The target is a DUF6514 family protein from Clostridium, and the sequence shown may be a single domain of it. Its binding site is a largely helical surface, bordered by loops and strands, where acidic and hydrophobic side chains sit side by side. The binder is a nanobody of 119 residues.

Target sequence: MLLNREVTTQYSHNSERKYIYRITEDLLDGIKEYGIEVIREDKSEGIITRCVREEVKHISSKKEWVFQILSILSRNEVSPIHLVDVIGEYMDSSSCLV

Starting nanobody: QVQLVESGGGLVQAGGSLRLSCAASGSTSGIEYVGWYRQAPGKQRELVATIFRGGDTMYADSVKGRFTISRDNAKNTVYLQMNSLKPEDTAVYYCRHALDNDYTPLYYWGQGTQVTVSS

Backbone model:
């Protein structure tokens, strides 16, 4: 199971955008819970011009479920600026992400 | 600015179908994903379906297998095909566009369209 995914897109001569999608883990009341971290780096002429990071912790204790969410996020290049909204909407719309 | 116009709502008998449309105009180049939401009287607004710029979709459990979200990029229009409608699907339906404006998240809502499903 891949816990880290990177997506790089080149826009123009010497300009690129890199997304990094990571599964994170920690404990909630003694139970291992998984989260997602997303980083976006914009580069121009080899220099990082912008970097944005967001993380949502404690999405689920089911690693496979969080990995499925990570796969959708990375495949669609979802930006960190929308991470909380996307995760929150799906947690609100289902009975719980068990 | 983005302006959104929903259409296609109405009164339908249980078991029937409706197709909602959400046409976007204005500065649409930054759209990252589009969602359909609904709000029944006395209830919290809930997410129904999402379509991402890359084409993947996600659905609320209550509508899986009955509703389909789709997109026509040439018309800047997102659809919600609603089949096998039930009285509990009665609500005002809203579309929402999520945009990235220079690292600032922006969210635009339509004004809503009423769907009423009778027994």
């Amino acid at each position: 199971m891949l816990l880290n995914r990177e997506v790089t897109t080149q826009y123009s001569h010497n300009s690129e955008r890199k997304y990094i999608y990571r599964i994170t883990e920690d404990l909630l009341d003694g139970i291992k819970e998984y989260g997602i971290e997303v980083i976006r780096e914009d580069k121009s002429e080899g220099i990082i011009t912008r970097c944005v990071r967001e993380e949502v912790k404690h999405i689920s204790s089911k690693k496979e479920w969080v990995f499925q969410i990570l796969s959708i996020l990375s495949r669609n290049e979802v930006s960190p600026i929308h991470l909380v909204d996307v995760i929150g909407e799906y947690m609100d719309s289902s009975s719980c992400l068990v | 600015q983005v302006q959104l116009v929903e259409s296609g709502g109405g009164l339908v008998q249980a078991g029937g179908s409706l197709r909602l449309s959400c046409a976007a105009s204005g500065s649409t180049s930054g759209i990252e994903y589009v969602g359909w939401y609904r709000q029944a009287p006395g209830k919290q607004r809930e997410l129904v379906a999402t379509i991402f710029r890359g084409g993947d979709t996600m659905y609320a459990d209550s509508v899986k297998g009955r509703f389909t979200i789709s997109r026509d990029n040439a018309k800047n229009t997102v659809y919600l095909q609603m089949n096998s409608l039930k009285p509990e699907d009665t609500a005002v339906y809203y579309c929402r566009h999520a945009l990235d404006n220079d690292y600032t998240p922006l969210y635009y809502w339509g004004q809503g369209t009423q769907v009423t499903v009778s027994s």

Residues are numbered sequentially along each chain, not by an antibody scheme. Every structure described here, like every gain, loss or tie in binding, is a computational estimate rather than a measurement.

In the starting model, the binder's CDR2 lies against target I72, R75, N76, V78, V86 and Y90. CDR1 meets target H82, D85 and V86, the framework touches target E89, and CDR3 stretches from target D85 and E89 to R40 and R50. Each trial makes one substitution in the parent sequence, meaning the best design so far, and is judged against it.

## Trial 1: N101D

Is the N101D variant predicted to bind worse than the parent sequence?

No, the two are comparable. Position 101 lies in CDR3, and neither asparagine nor aspartate makes a lasting contact with the target. The added charge appears to have no partner here, and the parent sequence stays as it is.

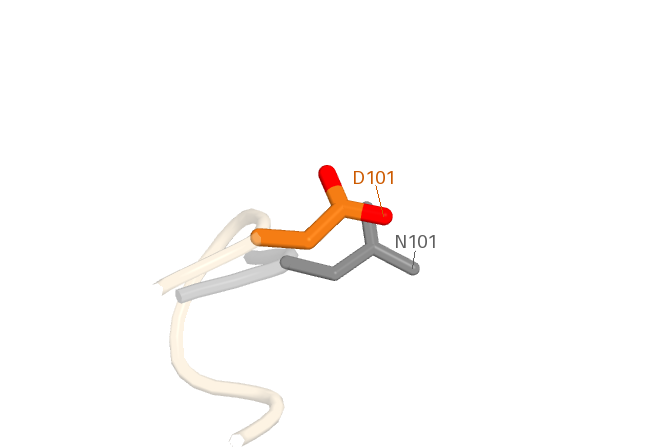
Close-up of N101D, with the old side chain gray and the new one orange; target residues are blue in close-ups, but none is near enough to appear here. Throughout, dashed lines are the polar contacts of just the one model drawn; the text follows the consensus of the predictions, so the two can differ.

## Trial 2: Y33R

Does the Y33R variant retain less affinity than the parent sequence?

No, it is predicted to hold more. The CDR1 tyrosine rests against target H82 and V86 and hydrogen-bonds to D85. Arginine keeps the contact with target V86 and forms salt bridges with D85 and E89. A long, positive side chain plausibly suits this spot because its stem can lie on the valine while its tip reaches the acids.

Nearby, binder E32 gains contacts with target V78 and S79, and binder R53 with target Y19, while CDR3 gives up some contact with target I81 and R40. Y33R is carried forward.

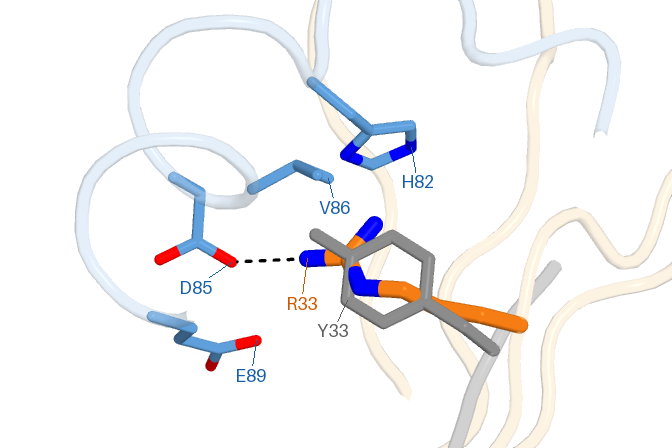
Y33R with target H82, D85, V86 and E89.

## Trial 3: E32D

What happens to binding when the binder carries E32D?

Predicted binding stays level. The shorter CDR1 acid still touches target H82 and hydrogen-bonds to the S79 backbone, but no longer reaches V78. Binder P105 also leaves target I81. These losses seem to cost little, and the parent sequence keeps E32.

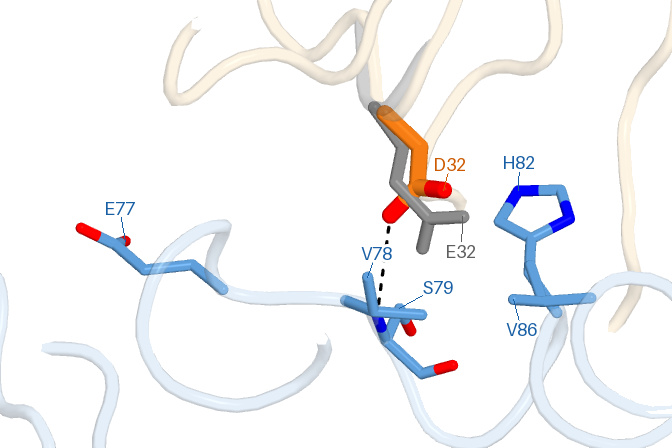
E32D with target E77, V78, S79, H82 and V86.

## Trial 4: G54P

Would dropping G54P mean missing a better binder?

No, it is expected to bind about the same. In CDR2, glycine's backbone hydrogen bond to target N76 gives way to packing by the proline ring. The binder's A60 and D61 gain contacts around target S93 and S94, while its E32 and R53 lose some of theirs. The changes may offset one another, and G54 stays.

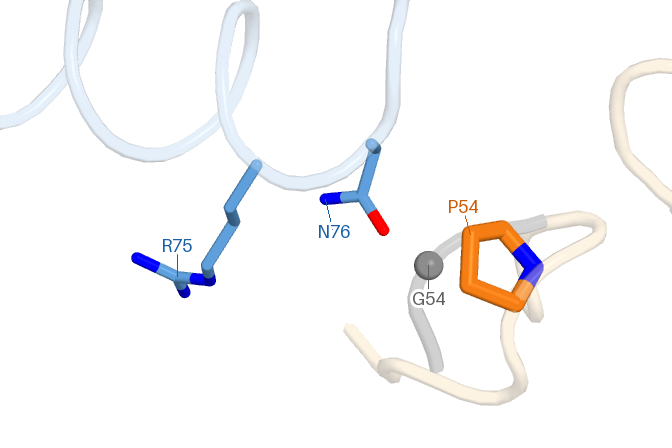
G54P beside target R75 and N76.

## Trial 5: F52T

Does F52T weaken binding?

Yes, the predicted loss is large. This CDR2 phenylalanine lies across target N76, V78 and V86. With threonine, the binder cannot be placed on the target with confidence, so there are no new contacts to compare. A small polar side chain probably cannot cover this mostly hydrophobic patch, and F52 is retained.

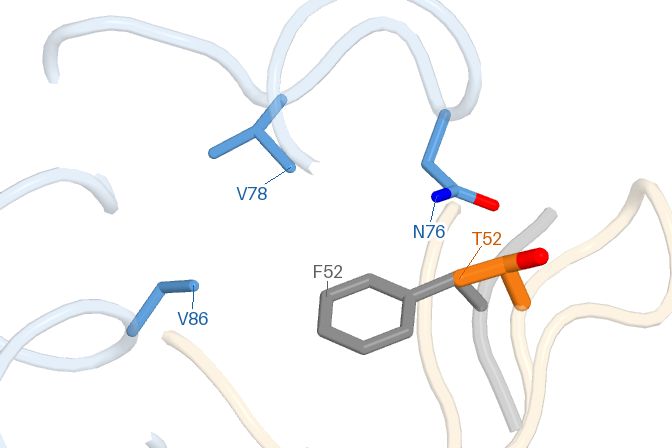
F52T, with the variant laid onto the earlier design's pose beside target N76, V78 and V86.

## Trial 6: T50D

Might T50D make this nanobody a weaker binder?

Not weaker in the prediction, just equivalent. The CDR2 threonine only grazes target E89, and aspartate puts a negative charge close to that acid. Like charges repel, so the contacts do not explain why no penalty appears. The substitution is left behind.

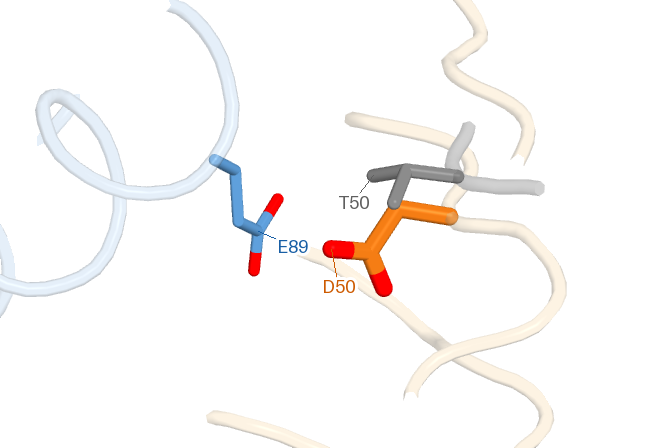
T50D next to target E89.

## Trial 7: L99R

Is the L99R variant worse at binding than the parent sequence?

No, they are modelled as comparable. This CDR3 residue hydrogen-bonds to target H82 through its backbone, which arginine can do as well as leucine. Binder D61 gains bonds to target S93 and S95, while binder E32 and R53 lose contacts. L99 remains.

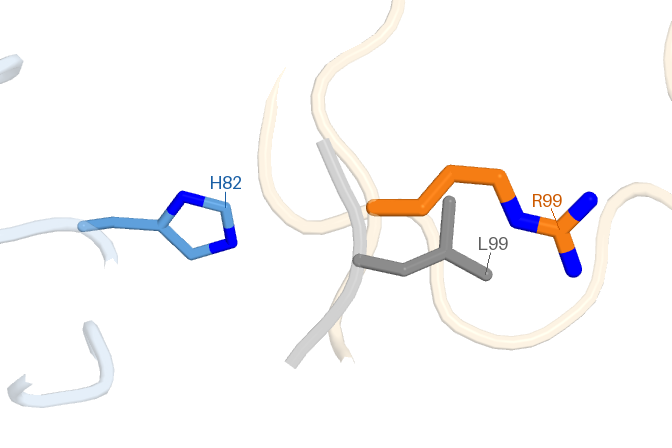
L99R next to target H82.

## Trial 8: E32K

Does the E32K variant keep less affinity than the parent sequence?

No, its computed affinity is about the same. Lysine gives up glutamate's contacts with target V78, S79 and H82 and merely brushes Y19, N76 and E77. Elsewhere, the binder's T50, D100 and Y107 gain contacts as its F52 and R53 lose some. Since both shortening and charge reversal are tolerated, position 32 probably contributes little. The parent sequence is unchanged.

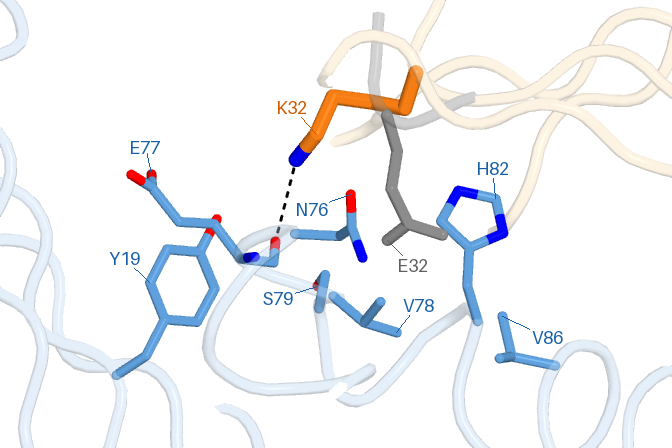
E32K with target Y19, N76, E77, V78, S79, H82 and V86.

## Trial 9: M58H

How does binding respond to M58H?

It is predicted to deteriorate sharply. The CDR2 methionine leans on target Y90. With histidine the binder adopts a different pose, in which the new ring touches target I31 and hydrogen-bonds to target S61. New contacts need not signal improvement: the likely reading is that a flexible, nonpolar side chain helps hold the original pose. M58 is kept.

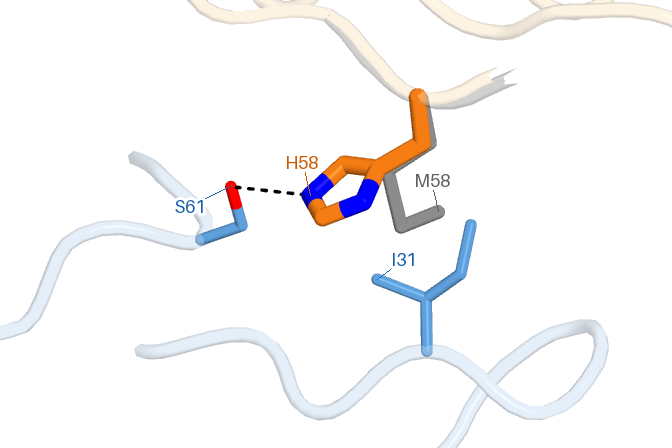
M58H, with the old binder laid onto the new pose beside target I31 and S61.

## Trial 10: Y59W

Would leaving out Y59W mean overlooking a better binder?

No, predicted binding is much the same. Tyrosine at this CDR2 position hardly reaches target S93, and tryptophan makes a backbone-to-backbone hydrogen bond with target S94. That bond does not use the larger ring, which may be why the extra bulk brings nothing. Y59 stays.

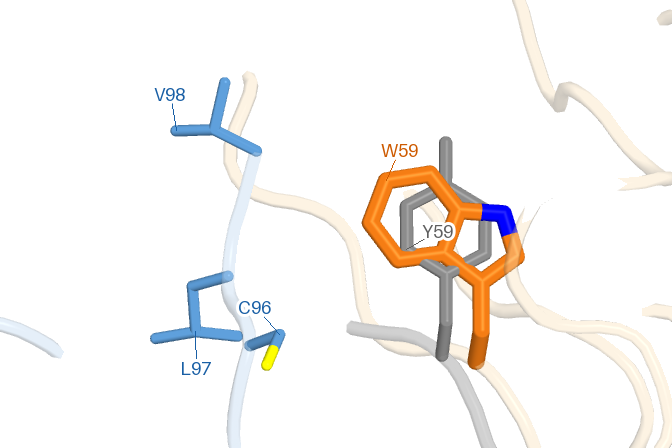
Y59W with target C96, L97 and V98.

## Trial 11: Y107M

Does Y107M weaken binding?

No, modelled binding looks unaffected. The CDR3 tyrosine hydrogen-bonds to target H82 and D85 and rests on the histidine. Methionine lies against both without those bonds, suggesting that the hydroxyl is dispensable. The parent sequence keeps Y107.

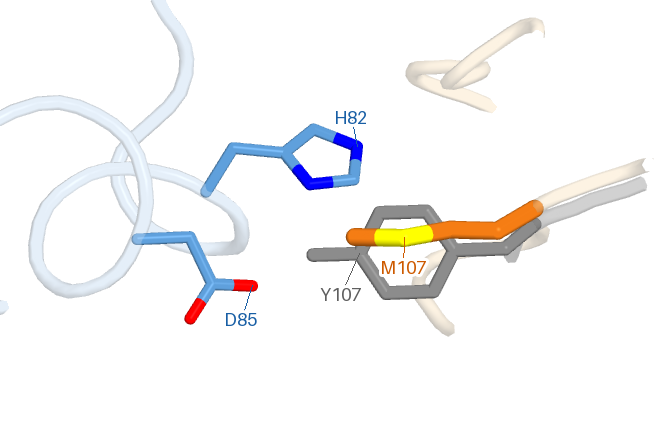
Y107M with target H82 and D85.

## Trial 12: L99Y

Could L99Y make the nanobody a weaker binder?

It is predicted to be equivalent. The backbone hydrogen bond from this CDR3 position to target H82 survives again, although binder P105 loses touch with target I81. Aliphatic, basic and aromatic side chains all fare alike, as expected if the backbone does the work. L99Y is not adopted.

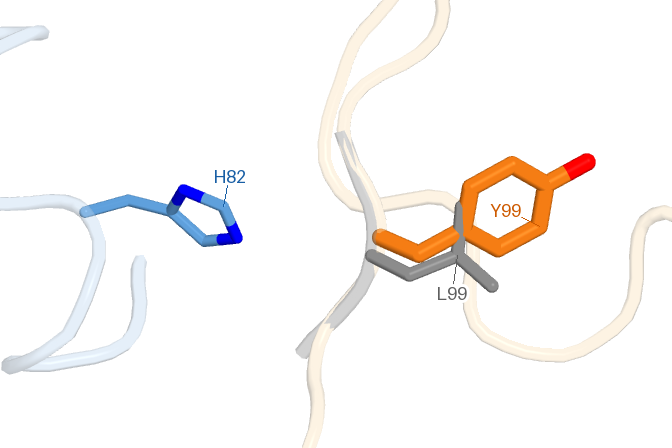
L99Y next to target H82.

## Trial 13: R33F

Is the R33F variant worse at binding than the parent sequence?

Yes, it is predicted to be far worse. Phenylalanine sits against target H82 and V86, much as the original tyrosine does, but cannot form arginine's salt bridges with target D85 and E89. Binder E32 and R53 also lose contacts, and gains at binder D61 and D100 do not compensate. Both aromatic residues trail arginine, which points to charge pairing as its advantage. R33 is retained.

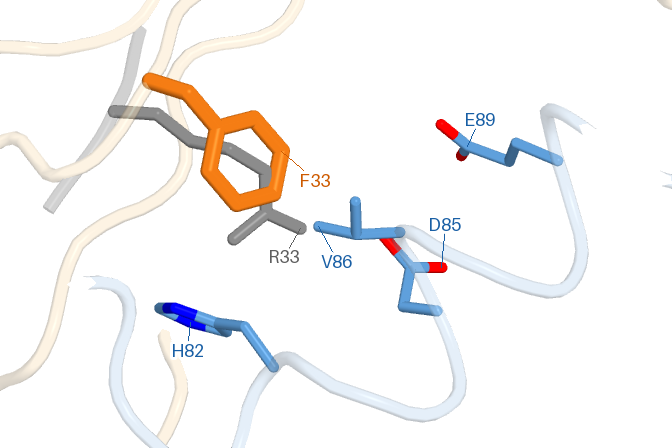
R33F with target H82, D85, V86 and E89.

## Trial 14: F52V

Does the F52V variant retain less affinity than the parent sequence?

Yes, much less in the prediction. Valine still touches target N76 but falls short of V78 and V86. Hydrogen bonds also vanish between binder Y37 and target E89, and between binder R53 and the backbone of target N76 and E77. Nonpolar valine and polar threonine both fare badly, so hydrophobicity alone seems insufficient, and the ring's size and reach probably matter. F52 stays.

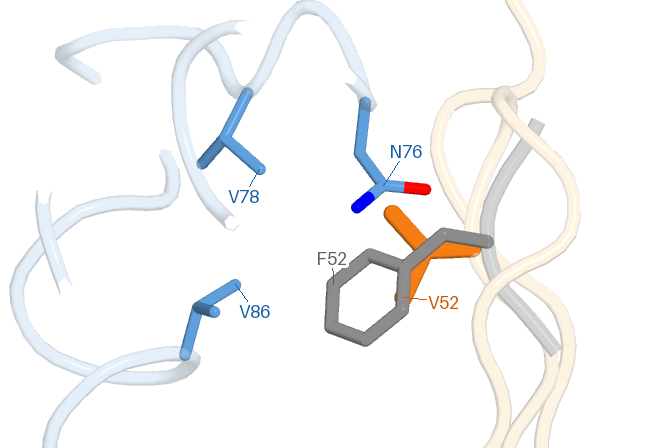
F52V with target N76, V78 and V86.

## Trial 15: P105A

What happens to binding when the binder carries P105A?

It is expected to hold steady. Alanine preserves this CDR3 proline's contact with target I81, so a small nonpolar group appears to be enough. The binder gains contacts at T50, D61 and Y107 and loses some at E32 and R53. The parent sequence is unchanged.

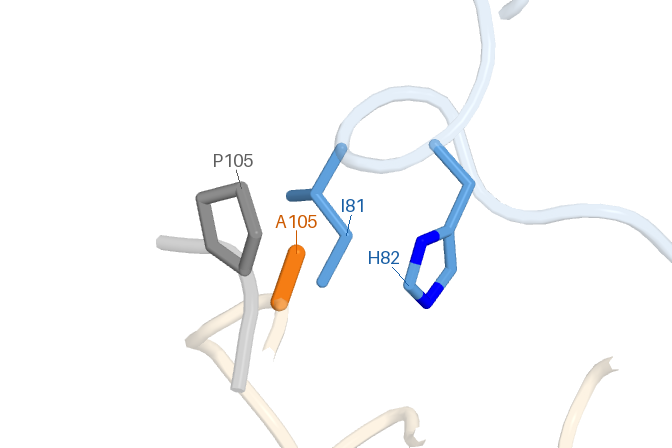
P105A with target I81 and H82.

## Trial 16: G54Q

Would passing over G54Q mean losing a better binder?

No, computed binding is about the same. Glutamine keeps the CDR2 backbone bond to target N76, adds one to R75 and lies against both. Binder D61 also gains contacts with target S93 to S95, but binder E32 and R53 lose hydrogen bonds, perhaps cancelling the benefit. G54 remains.

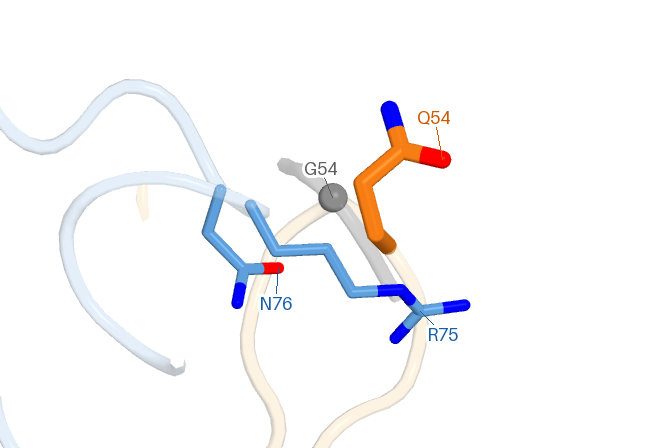
G54Q beside target R75 and N76.

## Trial 17: D102E

Does D102E weaken binding?

No, predicted binding is essentially unchanged. Either acid at this CDR3 position forms a salt bridge with target R50 and a backbone hydrogen bond to target R40. The longer glutamate also rests along target R50, but the shared charge probably matters more than length. D102 is kept.

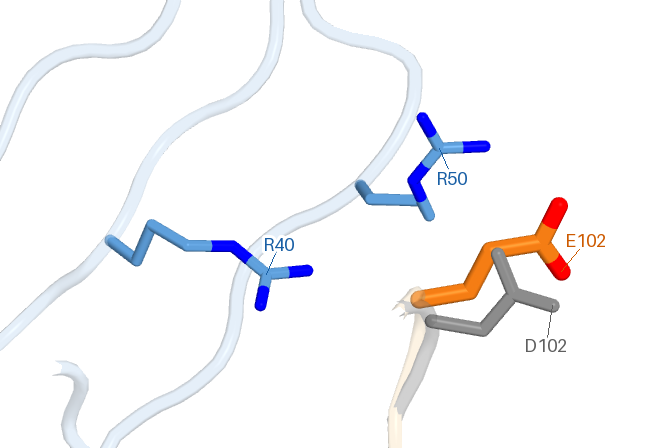
D102E with target R40 and R50.

## Trial 18: T104R

Might T104R make the nanobody a weaker binder?

Not weaker; it is predicted to be stronger. Threonine and arginine at this CDR3 position both only skim target I81, so direct contacts do not explain the gain.

The effect may be indirect. Binder D102 gains a salt bridge with target R40 and a backbone hydrogen bond to target R50, and binder D61 bonds to the backbone of target S95. Meanwhile, the binder's E32, R33 and Y37 lose their polar links to target S79, D85 and E89, respectively. T104R joins Y33R in the parent sequence.

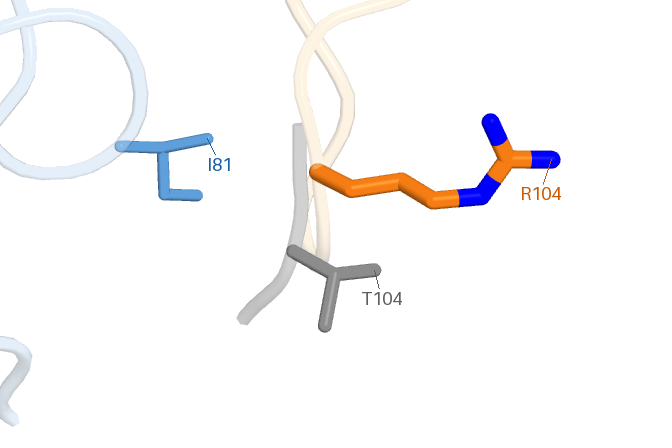
T104R next to target I81.

## Trial 19: N101D

With R33 and R104 in place, is the N101D variant worse at binding than the parent sequence?

Yes, it is predicted to be worse. Both asparagine and aspartate make only glancing contact with target R40 and I81. Binder R33 loses a hydrogen bond to target H82, yet binder R33 and R96 gain salt bridges with target D85, and binder Y37 bonds to target E89.

These contacts offer no clear reason for the decline. The same substitution is neutral in the starting design, so its effect appears to depend on the surrounding sequence. N101 stays.

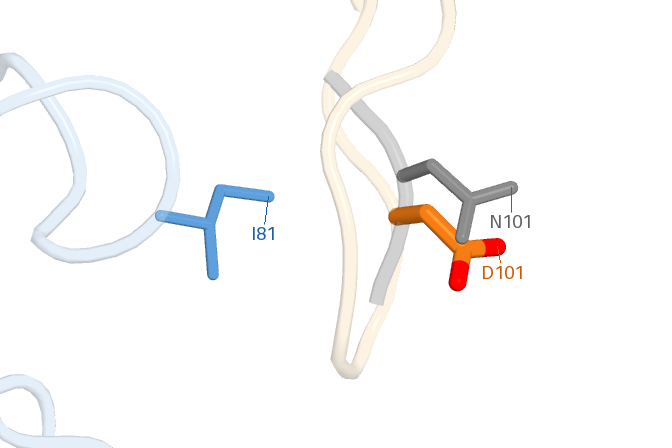
N101D next to target I81.

## The resulting design

The best design carries Y33R and T104R. It is predicted to bind far better than the starting nanobody, with moderate confidence in the modelled interface.

Final sequence: QVQLVESGGGLVQAGGSLRLSCAASGSTSGIERVGWYRQAPGKQRELVATIFRGGDTMYADSVKGRFTISRDNAKNTVYLQMNSLKPEDTAVYYCRHALDNDYRPLYYWGQGTQVTVSS

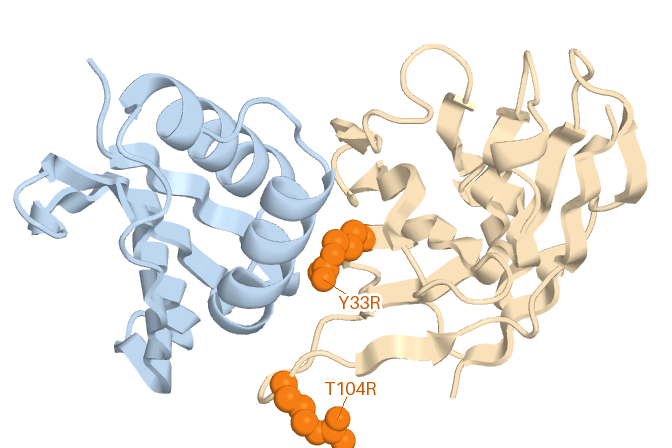
The whole final complex, with the target pale blue, the binder pale orange and the side chains introduced by Y33R and T104R as orange spheres.

## What this target wants

The predictions favor a binder anchored at positions 33, 52 and 58. Arginine suits position 33, where it lies on target V86 and pairs with E89 in the acidic patch. Position 52 does best with a large aromatic ring spanning target N76, V78 and V86, and position 58 with flexible, nonpolar methionine against target Y90. In CDR3, the predictions favor arginine at 104, apparently for indirect reasons, and accept either acid at 102 facing the target's arginines.

Binder positions 32, 50, 54, 59, 99, 105 and 107 tolerate the substitutions tried, without predicted gain. The predictions argue against small side chains at 52, histidine at 58, an aromatic ring in place of R33, and aspartate at 101 once R33 and R104 are present.